Mutating a minibinder against a Eubacteriales 4Fe-4S protein

The target was a 4Fe-4S single cluster domain-containing protein from Eubacteriales, or possibly one domain of it. Its binding site combined exposed strand edges with neighbouring helices and loops.

Target sequence: MYIARILYPVKVLGPGNRIGIWFVGCHHRCKGCSNPELWKVDEKYFITIDQVEKLIRTVAAENEIDGFTITGGDPVEQADELTNLLTRVVDISQDVILYTGYRRKELTSEAQIKLLERVSVLIDGEYKEEMNDGAFLRGSSNQVVHILNDAYCEKYENYIRDNHNEIQNFMINNEVISVGIHNKGFRF

Starting 66-residue minibinder: MIEIIEDENGEIIVILTKKELKKLKKKLKKKGIQNFSHPEEGKSLLQFDVATGKLIIYKVKDDDEQ

Here is the predicted structure of the unmutated complex.
Amino acid sequence: MYIARILYPVKVLGPGNRIGIWFVGCHHRCKGCSNPELWKVDEKYFITIDQVEKLIRTVAAENEIDGFTITGGDPVEQADELTNLLTRVVDISQDVILYTGYRRKELTSEAQIKLLERVSVLIDGEYKEEMNDGAFLRGSSNQVVHILNDAYCEKYENYIRDNHNEIQNFMINNEVISVGIHNKGFRF
Amino acid sequence: MIEIIEDENGEIIVILTKKELKKLKKKLKKKGIQNFSHPEEGKSLLQFDVATGKLIIYKVKDDDEQ
């Protein structure tokens, strides 16, 4: 599977202390995309599912894991690998947020349907900078938050009601990686 | 003193005292970058960069009494 980074704790893309996973590969070319460097697949981003699971379990051994946030490029382009990973770690958490530039109705392949069975909250649609209205958890108002797992409905309704967008910055390789929903025109 | 431990698997553990964490926060703020992620007492910060194969785990310990 092709992954740029794994971060813990991610606190600004879903409730609690989450493992964030940034996939590599995206066919969308959204203006003002937060991760344009993740559009192009490169073999340096290759990692096995076993290696990713081992890392997740290393975190879980010493820390509380409240869920997973899956983002980066477009993770649905690696639906089979992602489904396999999420299935392996279901004992850690079933709270999964997935960001995609596709619409939910476009996710019709067998692999994509199986992936969505492991997803609690889907945030679909291309980021459109001109429609960035500061809506919580969404980059732009054309994107929709879908609660796919009813067990999480109350958790996410409370989360959306009680919170606002925040930024979380990481220093990685002398570079700042900015995580979260940015205001319109942010360049960081 | 910041401690850097490399384990048997090549994983890097960075242990900061509370004083060193405060110094890091001030340095980051001076660069005009706010809301930097950092470890907390009893909670790790983990960063894995696949392209470099670099795994770093940051932890906080009590300050030395000397």

At the start, the binder's third strand and the following loop paired with the backbone of target Ala4, Ile6 and Tyr8, while binder Asn35 and Ser37 paired with target Asn169. All structures and outcomes here were computed, not measured, and may be mistaken. Each mutant was made from the best binder so far, the incumbent, and compared with it.

The first mutant, p.Leu45Val with p.Leu55Gln, underperformed the starting design in silico. Val45 kept the contact with target Phe170 and added target Pro9, while binder Gln55 still lay against the target's own Leu55. A polar amide may have suited that hydrophobic neighbour less well, but the contacts did not clearly explain the decline.

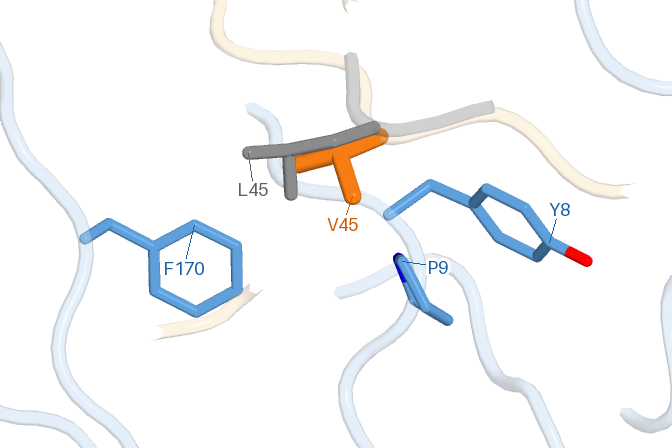
The p.Leu45Val mutation, with the old side chain gray, the new one orange, and target Tyr8, Pro9 and Phe170 blue. These views use one predicted model apiece and draw its polar contacts as dashes; the text counts only contacts that most of the models share.

With p.Gln34Val and p.Phe48Tyr, the binder roughly matched the incumbent in silico and did not replace it. Position 34 bonded to target Asn169 through its backbone, which valine could do too. Tyr48 kept the strand pairing and the contacts with target Ile47 and Leu55, though it no longer nestled against target Ile6.

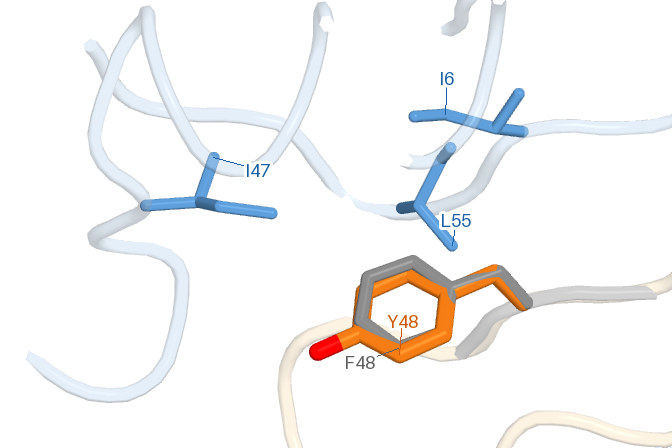
The p.Phe48Tyr mutation beside target Ile6, Ile47 and Leu55.

The combination of p.Ser37Asn, p.Glu40Trp, p.Phe48Glu and p.Lys59His underperformed severely in silico. It could not be placed reliably on the target, so only the old contacts offered clues. Glu40 and Lys59 had formed salt bridges with target Lys11 and Glu62, and Phe48 had occupied a hydrophobic patch where a carboxylate would probably be costly.

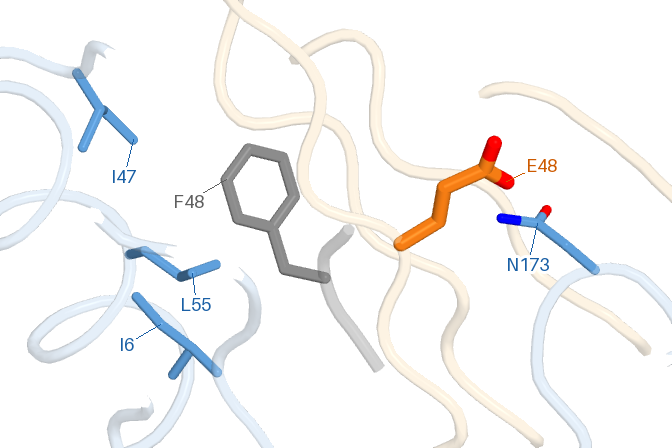
The p.Phe48Glu mutation, overlaid on the earlier design's pose, with target Ile6, Ile47, Leu55 and Asn173.

Pairing p.Ser37Val with p.Val50Phe gave a mutant that underperformed by a wide margin in silico and had no dependable binding mode. Both loop positions had held their backbones close to the target, with Val50 surrounded by target Ile3, Ala4, Tyr45 and Ile47. Branching at 37 or a ring at 50 may have crowded these tight spots.

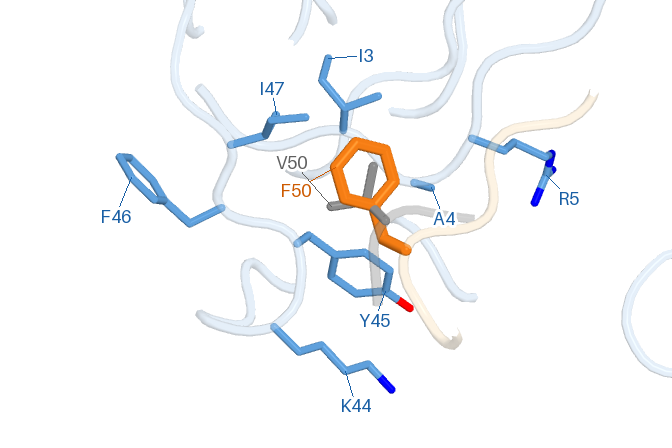
The p.Val50Phe mutation among target Ile3, Ala4, Tyr45 and Ile47.

Next came p.Lys43Arg and p.Phe48Asn, which together greatly underperformed in silico and left the binder's placement uncertain. Lys43 had only grazed target Asn17 and Asn63, and arginine kept its charge. Trading the hydrophobic ring at 48 for a small amide seemed the likelier cause.

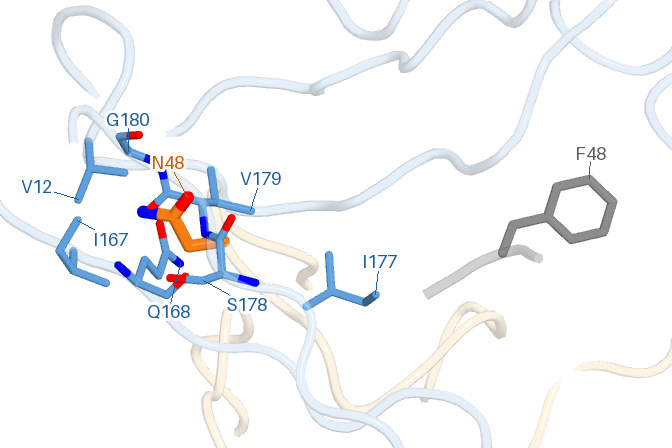
The p.Phe48Asn mutation, overlaid on the earlier design's pose, with target Val12, Ile167, Gln168, Ile177 and Val179.

A mutant carrying p.Ser37Ala and p.Lys43Gln outperformed the incumbent in silico and took its place. Ala37 gave up serine's side-chain hydrogen bonds to target Gln168 and Asn169, but kept its backbone pairing and its contact with target Phe170. Gln43, also in a loop, now rested against target Pro9 and hydrogen-bonded to target Lys11 and Asn17. Removing a positive charge near that lysine may have helped, as may a methyl group beside the phenyl ring; the two effects could not be separated.

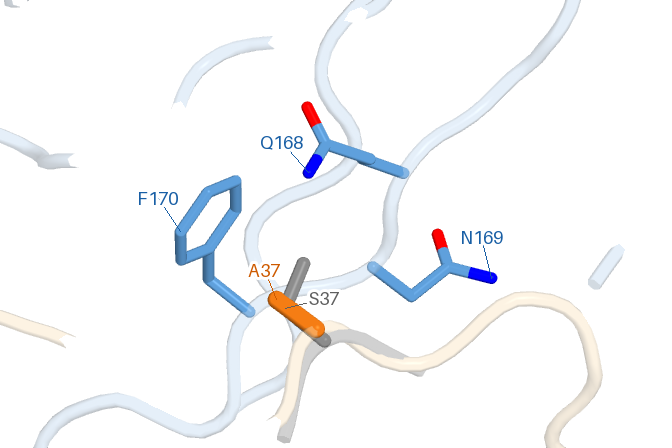
The p.Ser37Ala mutation beside target Gln168, Asn169 and Phe170.

On this background, p.Ser44Gly with p.Phe48Pro underperformed heavily in silico, and no trustworthy complex emerged. Phe48 had paired with the backbone of target Ile6, and proline lacks the amide hydrogen used in strand pairing. Glycine may also have loosened the loop that met target Asn63.

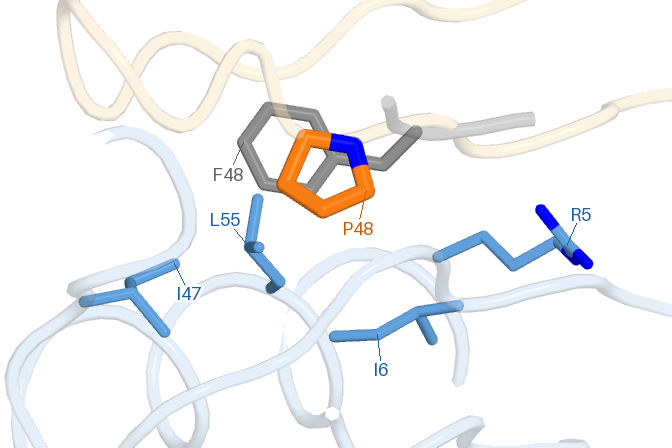
The p.Phe48Pro mutation with target Arg5, Ile6, Ile47 and Leu55.

At the same positions, p.Ser44His and p.Phe48Val underperformed badly in silico, again without a settled pose. Valine favors strands, but may have been too short to replace the ring against target Ile47 and Leu55. The bulk of histidine near target Asn63 could also have contributed.

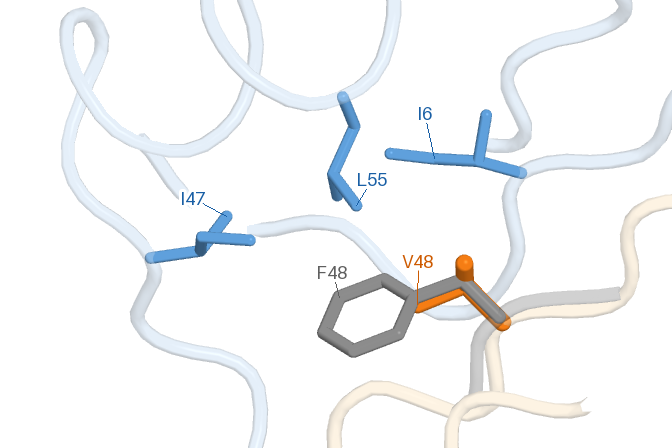
The p.Phe48Val mutation with target Ile6, Ile47 and Leu55.

Introducing p.Leu45Tyr and p.Val50Lys made the binder underperform sharply in silico. Tyr45 touched target Pro9 as well as Phe170. Lys50 gained hydrogen bonds to the backbone of target Lys44 and Phe46 but lost target Ile3, and binder Gln43 lost its hydrogen bonds. The new bonds perhaps did not repay the cost of placing a charge in valine's largely hydrophobic niche.

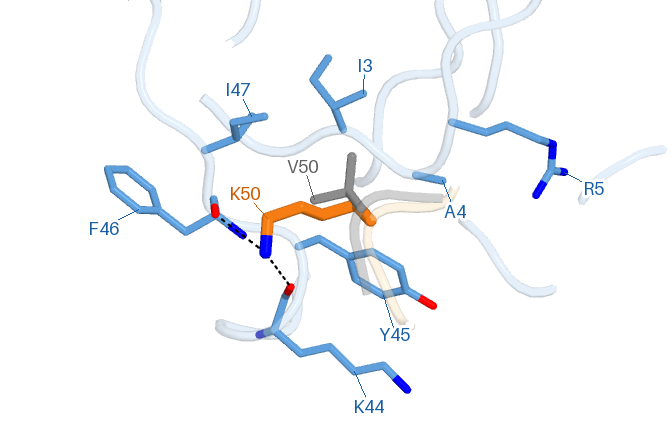
The p.Val50Lys mutation among target Ile3, Ala4, Lys44, Tyr45, Phe46 and Ile47.

Together, p.Leu46Val, p.Ala51Pro, p.Tyr58Trp and p.Lys59Arg outperformed the incumbent in silico, and all were carried forward. Val46 retained its pairing with target Tyr8 and its contact with target Val59, but no longer reached target Leu55. Pro51 sat against target Lys44 and Tyr45 as alanine had, Arg59 preserved the salt bridge, and neither residue at 58 touched the target consistently. Binder Leu45 and Gln47 picked up target Pro9 and Ile172, respectively, while binder Gln43 lost its hydrogen bonds. These modest shifts did not account for the gain, although valine's strand preference or proline's rigidity might have steadied the binding edge.

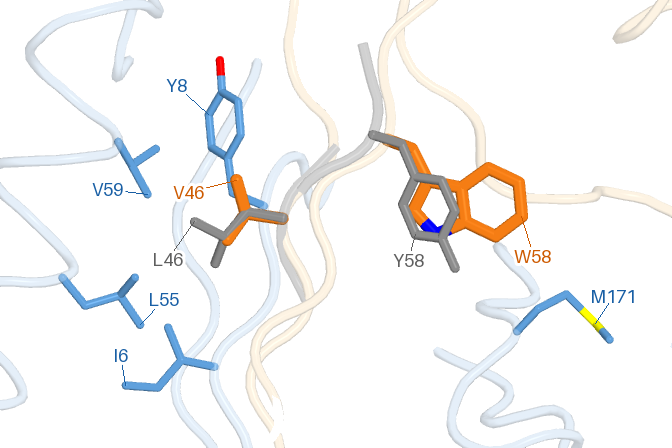
The p.Leu46Val and p.Tyr58Trp mutations with target Ile6, Tyr8, Leu55, Val59 and Met171.

Combining p.Gln34His with the reversions p.Ala37Ser, p.Gln43Lys and p.Pro51Ala produced a mutant that underperformed in silico. His34 lacked a backbone bond that the incumbent made to target Phe188, and Lys43 withdrew from target Tyr8 and Pro9. Ala51 kept proline's contacts. Ser37 recovered its side-chain hydrogen bonds, which were evidently not enough to carry the set.

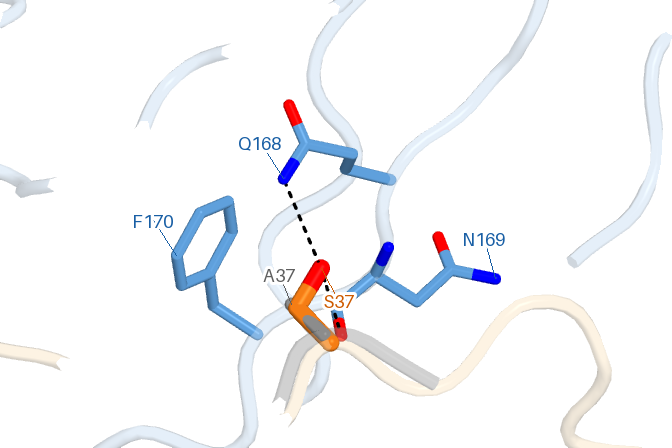
The p.Ala37Ser mutation beside target Gln168, Asn169 and Phe170.

The mutant with p.Gln34Asp, p.Gln47Met, p.Val50Trp and p.Arg59Lys underperformed the incumbent in silico. Asp34 lost the bond to target Phe188. Met47 stayed against target Leu7, Phe170 and Ile172 but did not reproduce glutamine's hydrogen bond to the backbone of target Met171. Trp50 added bonds to the target backbone from Lys44 to Phe46 while giving up close packing with target Ala4, and Lys59 kept the salt bridge. Any of the losses could have mattered.

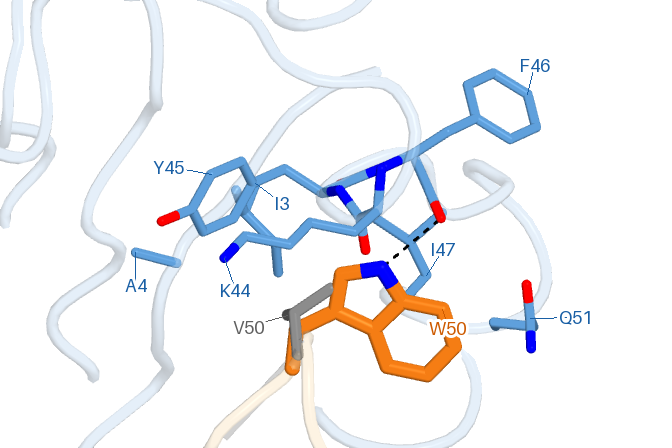
The p.Val50Trp mutation among target Ile3, Ala4, Lys44, Tyr45, Phe46 and Ile47.

With p.Ala37Lys, p.Glu40Gln, p.Leu45Tyr and p.Phe48Leu, the binder underperformed drastically in silico and found no convincing position. Glutamine removed the charge that had paired with target Lys11, and both Lys37 and Tyr45 added bulk at sites that had faced target Phe170. Leucine kept position 48 hydrophobic, and its share of the decline was unclear.

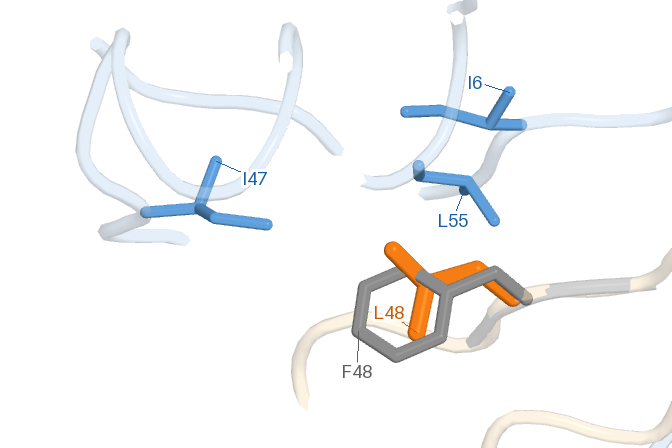
The p.Phe48Leu mutation with target Ile6, Ile47 and Leu55.

Another mutant, bearing p.Gln34His, p.Leu45Ile, p.Lys54Arg and p.Arg59Pro, underperformed by a large margin in silico, with its interface unresolved. Proline removed the partner of target Glu62 and may have distorted the binder's fourth strand. The mutations at 45 and 54 were chemically milder, and Lys54 had scarcely reached target Asn173. His34 had earlier accompanied the loss of a backbone bond.

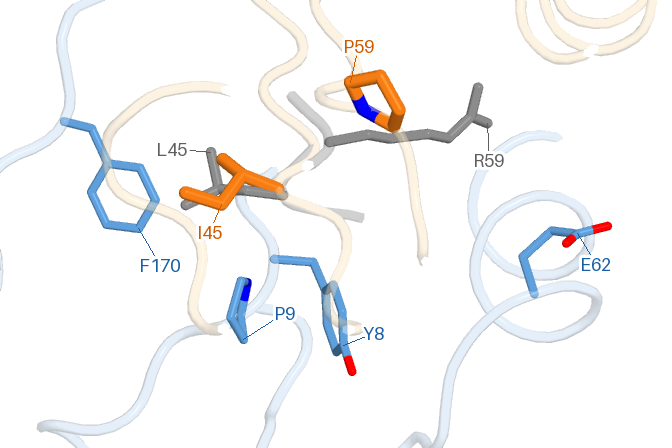
The p.Leu45Ile and p.Arg59Pro mutations with target Tyr8, Pro9, Glu62 and Phe170.

The set p.Lys23Glu, p.Phe36Leu, p.Ser44Thr and p.Phe48Met outperformed in silico and became the incumbent. Thr44 added a side-chain hydrogen bond to target Asn63 alongside the existing backbone bond. Met48 kept the strand pairing and the contact with target Leu55, though it no longer pressed against target Ile6 and Ile47. Leu36 met target Met171 as phenylalanine had, and position 23, in the binder's helix, still made no lasting target contact. Binder Gln43 gained a hydrogen bond to target Tyr8, and binder Asp49 and Pro51 gained contacts with target Ile172 and Ala4. These additions may have helped, but no single mutation could be credited.

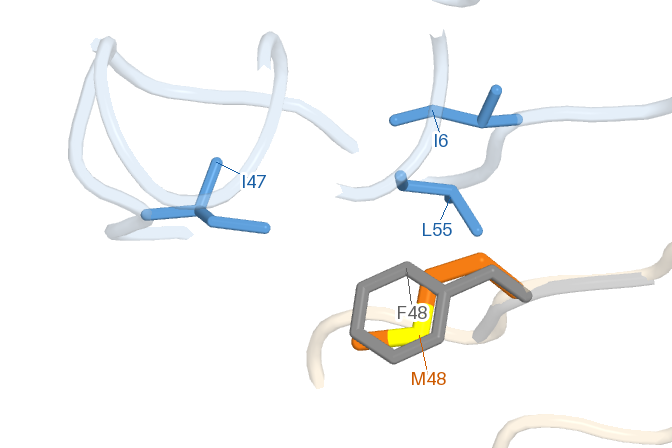
The p.Phe48Met mutation with target Ile6, Ile47 and Leu55.

Adding p.Gln34Val, p.Leu36Pro, p.Ala37Phe and p.Val46Met yielded a binder that greatly underperformed in silico. Phe37 spread onto target Tyr8, Pro9 and Gln168, Met46 reached target Ile6, and Val34 exchanged the bond to target Phe188 for a contact with target Ile167. However, binder positions 28 and 36 both lost target Met171, Leu45 lost target Phe170, and Gln43 lost its bond to target Tyr8. The new ring may have displaced its neighbours, or proline may have reshaped the loop.

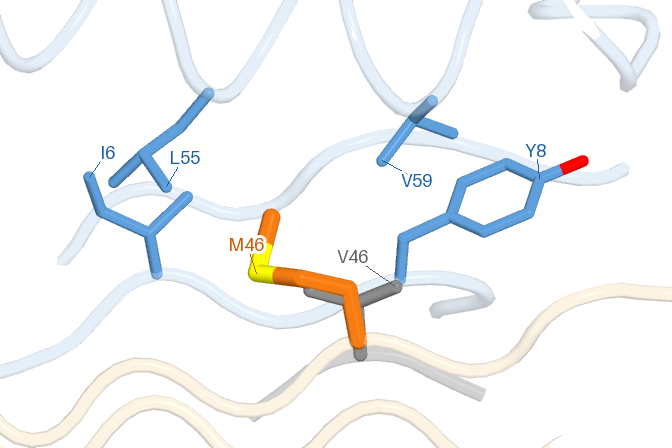
The p.Val46Met mutation with target Ile6, Tyr8, Leu55 and Val59.

When p.Asn35Ser, p.Glu40Lys, p.Gln43Asp and p.Trp58Phe were combined, the mutant underperformed severely in silico and could not be positioned with any certainty. The charge reversal at 40 would be expected to repel target Lys11. The other mutations shortened side chains that had touched the target: Asn35 at target Ile167, Gln43 at target Tyr8 and Pro9, and Trp58, by now, at target Met171.

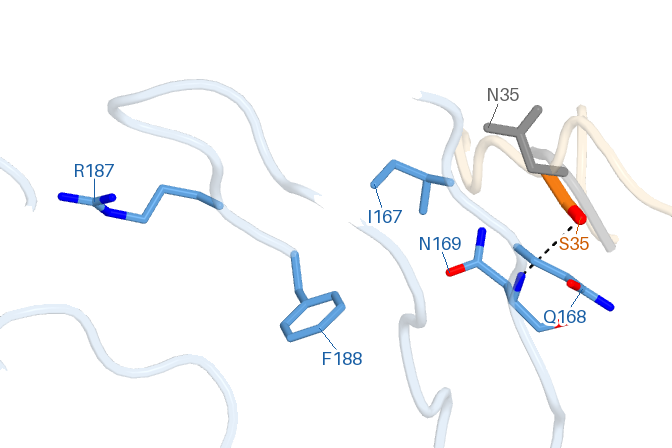
The p.Asn35Ser mutation with target Ile167, Gln168, Asn169, Arg187 and Phe188.

A mutant with p.Ala37Leu, p.Pro51Arg, p.Leu55Phe and p.Arg59Leu underperformed heavily in silico and gave no reliable complex. Leu59 could not form the salt bridge to target Glu62, and Arg51 put a positive charge where proline had met target Lys44. Extra bulk at binder positions 37 and 55 may have compounded this.

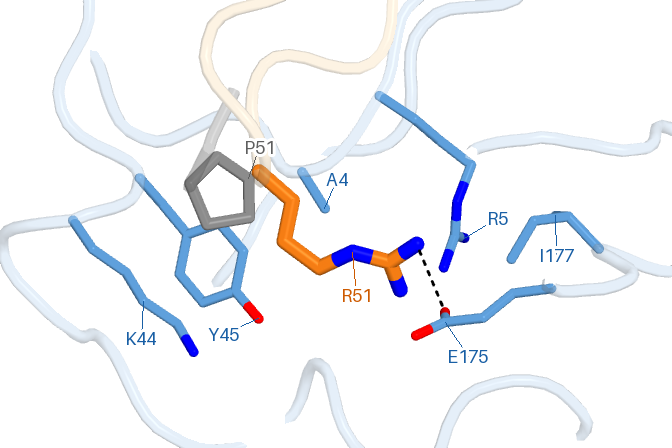
The p.Pro51Arg mutation with target Ala4, Arg5, Lys44 and Tyr45.

The best design overall outperformed the start by a wide margin in silico. It carried p.Lys23Glu, p.Phe36Leu, p.Ser37Ala, p.Lys43Gln, p.Ser44Thr, p.Leu46Val, p.Phe48Met, p.Ala51Pro, p.Tyr58Trp and p.Lys59Arg, and its interface was predicted with confidence.

Final sequence: MIEIIEDENGEIIVILTKKELKELKKKLKKKGIQNLAHPEEGQTLVQMDVPTGKLIIWRVKDDDEQ

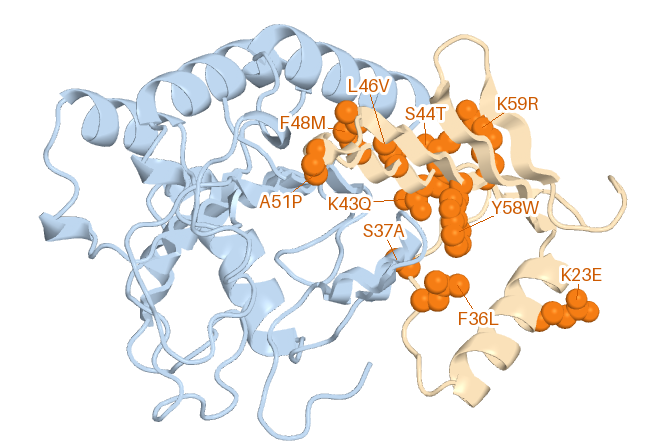
The whole final complex, with the target pale blue, the binder pale orange, and side chains that differ from the start as orange spheres.

For this target, the predictions favored an interface built on backbone pairing: binder positions 46, 48 and 50 with target Tyr8, Ile6 and Ala4, and positions 35 and 37 with target Asn169. Around it they favored moderately sized hydrophobic side chains, namely binder Leu36, Leu45, Val46, Val50, Pro51 and Leu55, with a small alanine at 37 and Trp58 against target Met171. Position 48 accommodated methionine, phenylalanine or tyrosine, all of which reached target Leu55. Neutral hydrogen-bonding residues suited 43, 44 and 47, with glutamate at 40 for target Lys11 and arginine or lysine at 59 for target Glu62.

The predictions disfavored designs with anything larger than serine at 37, a bulky or charged residue at 50, either salt bridge removed, or glutamate, asparagine, proline, valine or leucine at 48. Because mutations always came in groups, these preferences remained inferences from combinations.